The starting design was a 75-residue, three-helix minibinder for an HPP family protein from an Amycolatopsis species. It had no reliably predicted position on the target. All structures and binding effects described here were computed, and none was measured.

Target sequence: MRISEVMSTPVVSASPTMTAEAAAVLMTDNRVTTLPVVDSGGSLLGVLSEADLIGARYLSEPRGCGDPDTGTMLDGHPTAGSLMRRPGPTARPSGKLTELAAIMIDQRLRSVPVLDDGHVVGMVTWQDLLVGLSKPRPAVPIS

Starting binder sequence: SLEDRLDEEEKEILELFKFIVEKMEKDFGGISKEERDEVIDQIIIILKNKDMSLHERIRGAAQILMEFFRRHRQQ

In silico complex, binder last:
């Protein structure tokens, strides 16, 4: 089973200058919990998760999750670039799913960006692994 | 042991499902050790079912986990 068969596509990505609030809306609207952060050329800069936005809750969910005194007033609205994590391991669309899973286990990764020729073409989460494994397999030879 | 009756490919697949269960435990919380061990035992049982193809066994194990996740999300 190849990574391209299970990866999330089309990839929804954030720019580094996107606000945390805009990134949270983007995640909600597209039903994703992780965004690759990419430059104007589509190259991977980092990864932004829902957990990263929750950690900055004063800036991403002002009224929805509770109402302690918000931290949004400290710096204004932080950007995806300021909240993102540095890129970890990446995968290729032609890679084997079991090899990716081994890397995710060994390095305890929630998600892995999929790159093709330096550009982000997809994402794989542990949920994508499970969904992909639950589907009937199509005929493998060239159609 | 029960795992020793699995071939190498089946063992790799079992490790993938154990990884997914581990991530579920960490991401959602509230999953007891007993619940984790029970779902892993169900996966082992289906992976040992030689009356099914390996693909059918993998799909069945994935569906067991999908149902387990669905039940947890509805809390």
């Amino acid at each position: 089973m190849r990574i391209s068969e299970v990866m999330s596509t089309p990839v929804v990505s954030a720019s580094p200058t996107m606000t945390a609030e805009a990134a949270a809306v983007l995640m909600t609207d597209n039903r994703v919990t992780t965004l690759p952060v990419v430059d104007s050329g589509g190259s991977l800069l980092g990864v932004l998760s829902e957990a990263d936005l929750i950690g900055a809750r004063y800036l991403s969910e002002p009224r929805g999750c509770g109402d302690p005194d918000t931290g949004t007033m400290l710096d204004g609205h932080p950007t995806a670039g300021s909240l993102m994590r540095r890129p970890g391991p990446t995968a290729r669309p032609s890679g084997k799913l079991t090899e990716l899973a081994a890397i995710m286990i060994d390095q305890r990764l929630r998600s892995v960006p999929v790159l093709d020729d330096g550009h982000v073409v997809g994402m794989v989460t542990w949920q994508d692994l499970l969904v992909g494994l639950s589907k009937p397999r199509p005929a493998v030879p060239i159609s | 042991s029960l795992e020793d009756r699995l071939d190498e490919e089946e063992k790799e697949i079992l490790e993938l499902f154990k990884f997914i269960v581990e991530k579920m435990e960490k991401d959602f919380g509230g999953i007891s050790k007993e619940e984790r061990d029970e779902v892993i035992d169900q996966i082992i049982i289906i992976l040992k079912n030689k009356d099914m193809s390996l693909h059918e066994r993998i799909r069945g194990a994935a569906q067991i986990l999908m149902e387990f996740f669905r039940r947890h999300r509805q809390q």

Each mutant was built from, and compared with, the best design so far, called the parent sequence. Mutations always refer to the binder.

## Mutant 1: L16N+D27R

The affinity of L16N+D27R was estimated to be lower than that of the parent sequence. Both mutations lay in helix 1, one making a hydrophobic residue polar and the other reversing a negative charge. Neither design docked reliably, so contacts could not explain the difference.

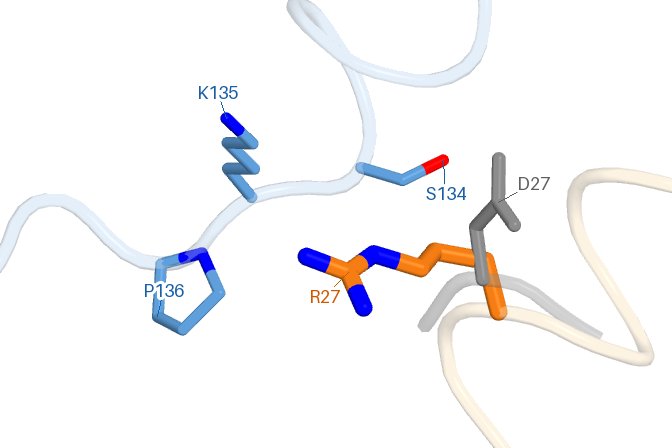
D27R near target S134, K135 and P136, with the old binder overlaid on the new pose, the old side chain gray, the new one orange and target residues blue. The close-ups each come from a single predicted structure, whose polar contacts are dashed; a bond that most other predictions lack is treated as absent in the text.

## Mutant 2: I20A+R59M+A62M

Predicted affinity following I20A+R59M+A62M turned out lower. The mutations removed hydrophobic bulk from helix 1, while helix 3 lost a positive charge and gained a long side chain in place of alanine. The binding mode remained uncertain.

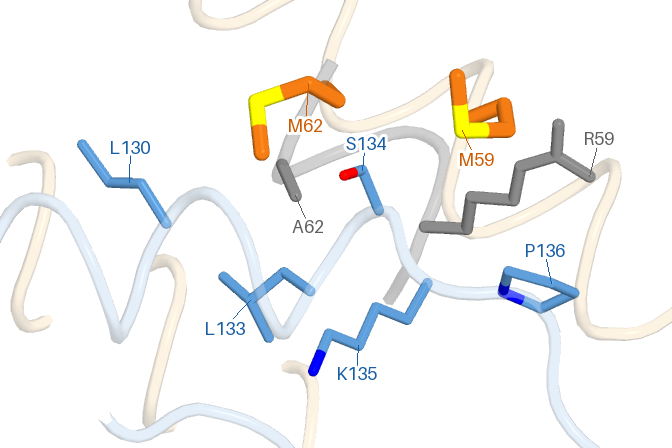
A62M and R59M with target L130, L133, S134, K135 and P136.

## Mutant 3: F19I+E22D+D27Y+R59K

Modelled binding by F19I+E22D+D27Y+R59K trailed that of the parent sequence. Helix 1 lost an aromatic ring at 19, had its acid shortened at 22 and traded an acid for a ring at 27; position 59 in helix 3 stayed positive. No dependable contacts emerged to account for the decline.

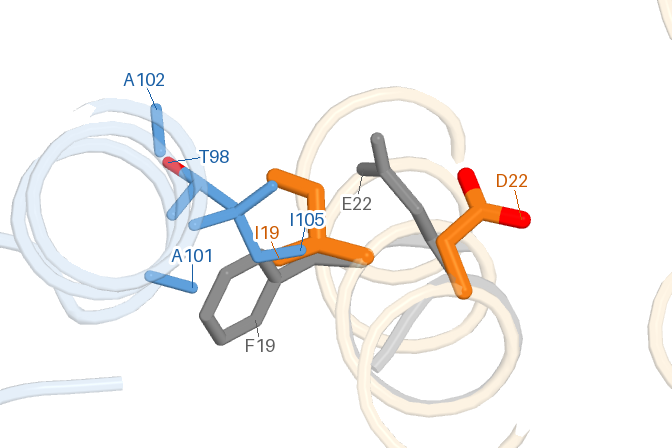
F19I and E22D near target T98, A101, A102 and I105, with the old binder overlaid on the new pose.

## Mutant 4: M66W+F69M

For M66W+F69M, the computed effect on binding was negative. In helix 3, a flexible methionine became a bulky aromatic residue, and the reverse happened a turn later. The binder still lacked a settled position, leaving the cause open.

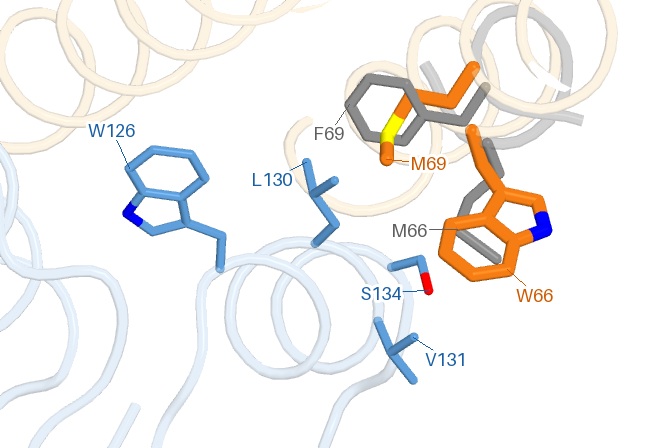
M66W and F69M with target W126, L130, V131 and S134.

## Mutant 5: F17W+K23L+L65I

Judged against the parent sequence, the predicted hold of F17W+K23L+L65I on the target was looser. Helix 1 gained a larger ring and exchanged a charge for a hydrophobic group, while a leucine in helix 3 became β-branched. The added hydrophobicity produced no well-defined interface, and the starting design remained the parent sequence.

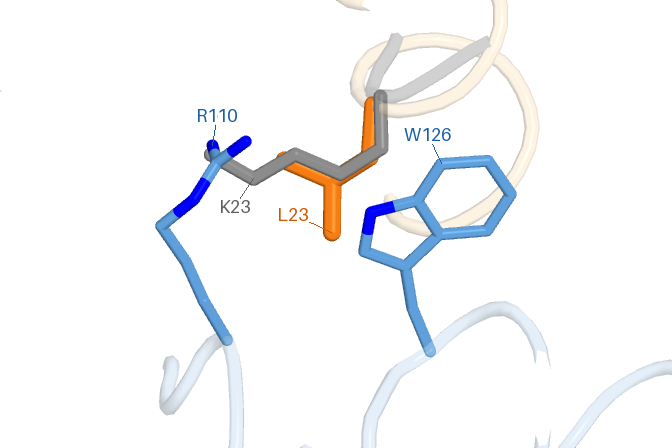
K23L near target R110 and W126, with the old binder overlaid on the new pose.

## Mutant 6: I45R+F69Y

The affinity of I45R+F69Y was estimated to exceed that of the parent sequence, and both mutations were kept. The binder now adopted a defined pose, with helices 1 and 3 facing the target. Y69, in helix 3, rested against target W126, Q127 and L130, a mixed surface that plausibly suited a ring with a polar tip. R45, in helix 2, made no lasting target contact, although an indirect contribution could not be excluded.

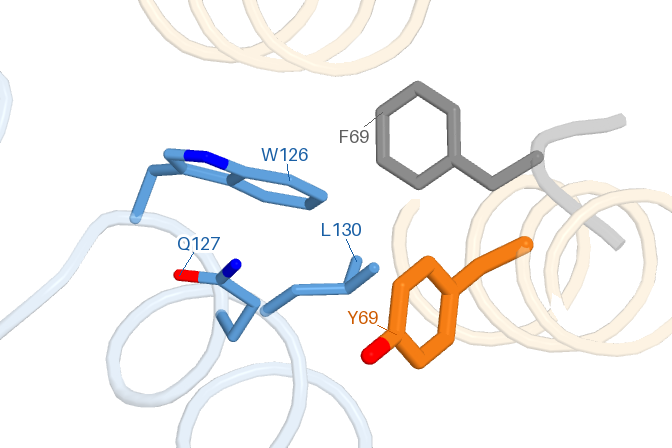
F69Y with target W126, Q127 and L130.

## Mutant 7: K23P+M66F

Predicted affinity following K23P+M66F fell sharply. In the parent sequence, K23 of helix 1 lay against target W126, and M66 of helix 3 against target L130 and V131. The mutant could no longer be placed reliably. Proline may have distorted helix 1, and a rigid ring at 66 may have fitted poorly, consistent with the earlier M66W mutant.

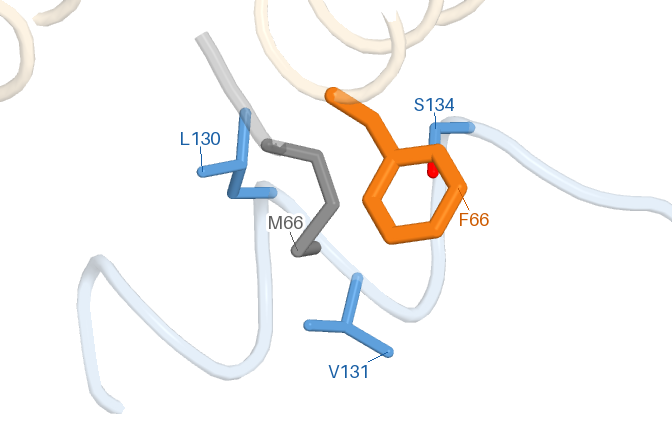
M66F with target L130, V131 and S134.

## Mutant 8: E15Y+H55I

Modelled binding by E15Y+H55I fell short of that of the parent sequence. E15 in helix 1 had only grazed target I105, and H55 in helix 3 had only grazed target R137. With more hydrophobic residues at both positions, the pose became uncertain, a result these marginal contacts did little to explain.

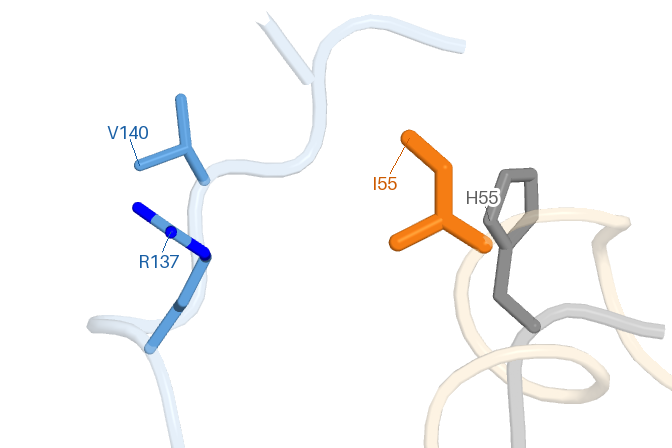
H55I with target R137 and V140.

## Mutant 9: E22R+R59M

The computed effect of E22R+R59M on binding was strongly negative. E22 in helix 1 had formed a salt bridge with target R108, while R59 in helix 3 had lain along target S134, K135 and P136. The defined pose was lost. Replacing an attractive charge pair with opposing arginines was a likely cause, though R59M may have contributed.

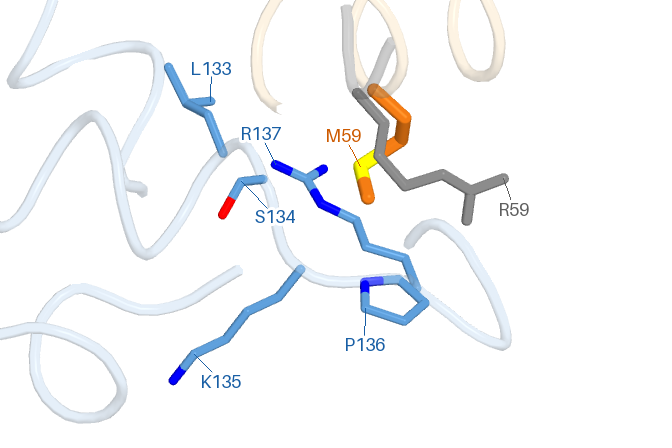
R59M near target L133 through R137, with the mutant overlaid on the earlier design's pose.

## Mutant 10: E15N+K23Q

The predicted hold of E15N+K23Q on the target was firmer than that of the parent sequence, and both helix 1 mutations were carried forward. N15, like E15, only brushed target I105. Q23 preserved the packing against target W126 and added a hydrogen bond to target R110. A neutral amide probably suited this arginine's surroundings better than a positive lysine, although the mutations were not tested separately.

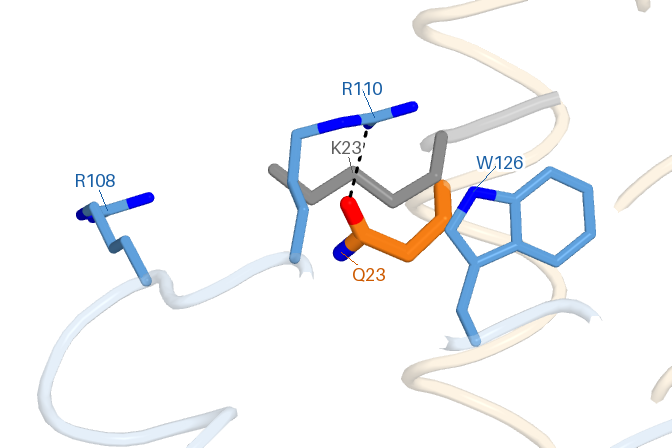
K23Q with target R108, R110 and W126.

## Mutant 11: I20L+L65V+M66L

I20L+L65V+M66L had a higher estimated affinity than the parent sequence and replaced it. L20 in helix 1 retained the contacts with target W126, L129 and L130. In helix 3, V65 and L66 both stayed on target L130, but position 66 no longer reached target V131. Elsewhere, binder Q23 gained a backbone hydrogen bond with target R110, and binder Y69 lost touch with target L130. The reshaped aliphatic side chains may have let the helices seat better around that leucine.

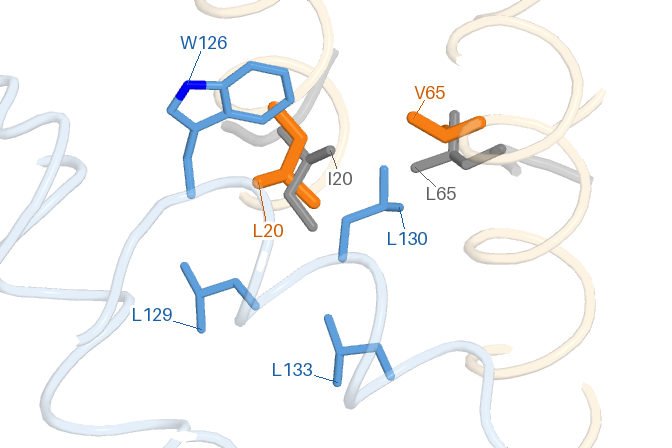
I20L and L65V with target W126, L129, L130 and L133.

## Mutant 12: F17Y+H55F

Predicted affinity following F17Y+H55F turned out lower, and the mutant was dropped. Y17 in helix 1 contacted target L133 as F17 had. F55 in helix 3 packed against target R137, where H55 had by then no persistent contact, but binder Q23 lost its backbone hydrogen bond with target R110. That loss, or a hydroxyl beside the nonpolar L133, may have outweighed the new packing.

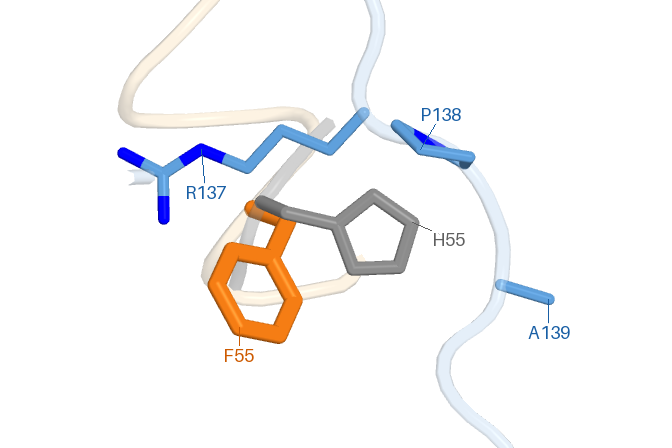
H55F with target R137, P138 and A139.

## Mutant 13: E9K+L20F+D27A+R59E

Modelled binding by E9K+L20F+D27A+R59E lagged far behind that of the parent sequence, and no reliable pose remained. In helix 1, E9 had made no stable target contact, L20 had nestled against target W126, L129 and L130, and D27 had formed a salt bridge with target R110. R59 in helix 3 had contacted target S134, K135 and P136. Loss of the salt bridge and crowding at position 20 were plausible causes, but could not be separated from the charge reversals.

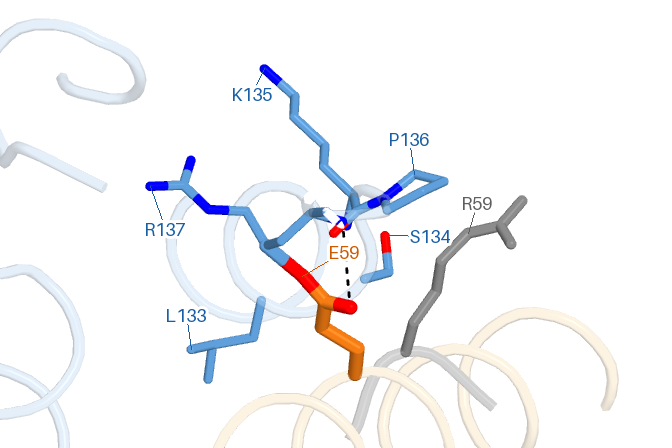
R59E with target L133 through R137.

## Mutant 14: K48A+L54I+R57K+R59Q

The computed effect of K48A+L54I+R57K+R59Q on binding was positive, and all four mutations were retained. Position 48 in helix 2 and positions 54 and 57 in helix 3 stayed clear of sustained target contact. Q59 kept the packing on target K135 and P136 but no longer touched target S134. Removing a positive charge near the target's K135 and R137 may have helped, yet earlier mutants carrying methionine or glutamate here had fared poorly alongside other mutations. The source of the gain remained uncertain.

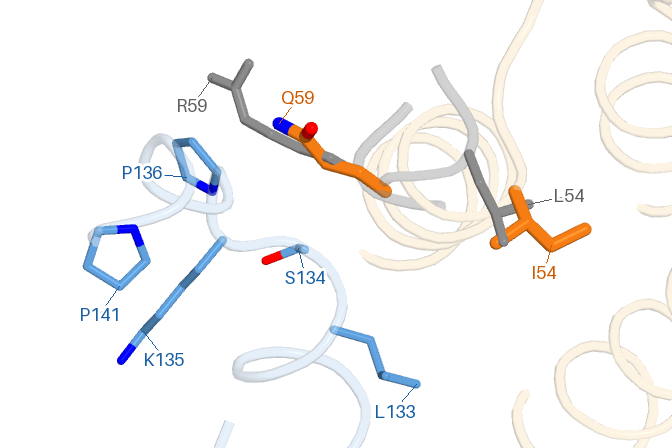
R59Q and L54I with target L133, S134, K135, P136 and P141.

## Mutant 15: F19M+D27M

The predicted hold of F19M+D27M on the target was much looser than that of the parent sequence. In helix 1, F19 had covered target M104, I105 and R108, and D27 had paired with target R110. The mutant had no dependable pose. Methionine offered neither a flat ring nor a negative charge, so either loss could have been responsible.

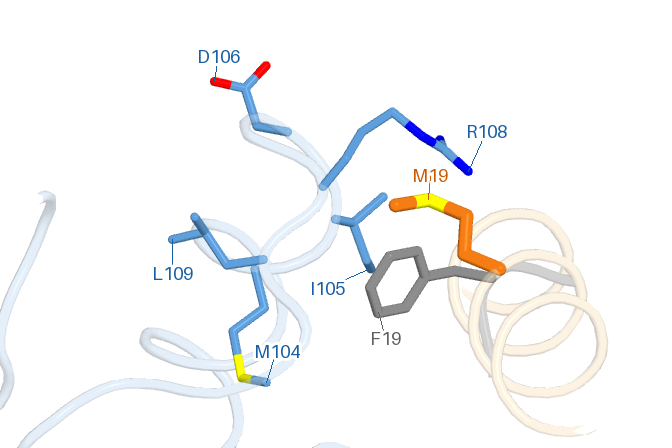
F19M near target M104, I105, D106, R108 and L109, with the mutant overlaid on the earlier design's pose.

## Mutant 16: N15R+M24I

The affinity of N15R+M24I was estimated to be higher than that of the parent sequence, and both helix 1 mutations were kept. N15 had no longer been in regular contact with the target, whereas the longer, positive R15 formed a salt bridge with target D106. I24 lay against target W126 as M24 had, while binder L20 lost contact with target L129. The new charge pair was the most apparent explanation, though M24I may have shared in the gain.

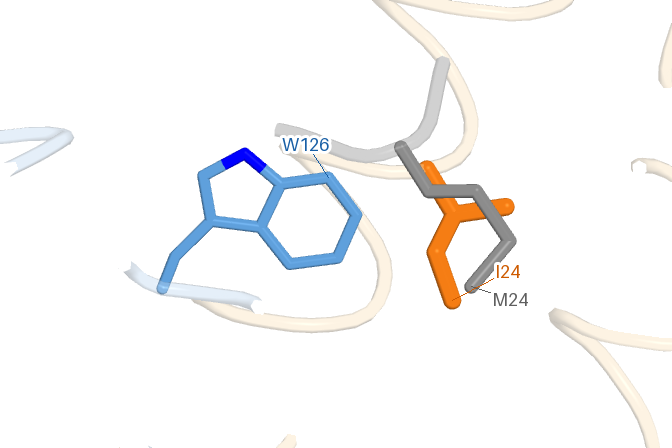
M24I with target W126.

## The final design

Mutant 16 was the best design overall, with far better predicted binding than the start and a confidently modelled interface. Relative to the starting design, it carried E15R+I20L+K23Q+M24I+I45R+K48A+L54I+R57K+R59Q+L65V+M66L+F69Y.

Final binder sequence: SLEDRLDEEEKEILRLFKFLVEQIEKDFGGISKEERDEVIDQIIRILANKDMSIHEKIQGAAQIVLEFYRRHRQQ

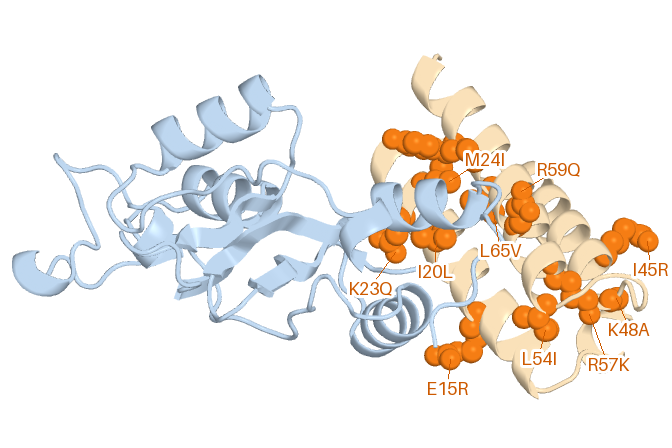
The final complex, with the target pale blue, the binder pale orange and side chains that differ from the start shown as orange spheres.

## What the predictions favored

The predictions favored a hydrophobic face on binder helices 1 and 3, laid over target I105, W126, L130 and L133. Aliphatic residues filled much of it: L16 on target I105 and L133, L20 on W126 and L130, I24 on W126, V65 and L66 on L130, and I58 and A62 on L133. Binder rings completed it, with F17 on target L133, F19 on I105 and R108, and Y69 on W126, Q127 and L130.

Around this patch, the favored side chains matched the target's charges and polar groups. Binder R15 paired with target D106, and the acidic E22 and D27 with target R108 and R110. Neutral glutamines also suited the rim: Q23 hydrogen-bonded to target R110, Q63 bonded to the backbone of target S134, and Q59 lay on target K135 and P136, near binder H55 on target R137. Binder K26 remained close to the like-charged target R108 and was never varied.

Because mutations were always tested in groups, the cautions rested on inference. The predictions argued against losing the acids at 22 and 27 or the ring at 19, placing aromatic residues at 20 or 66, making 55 more hydrophobic, enlarging F17, and putting proline within helix 1.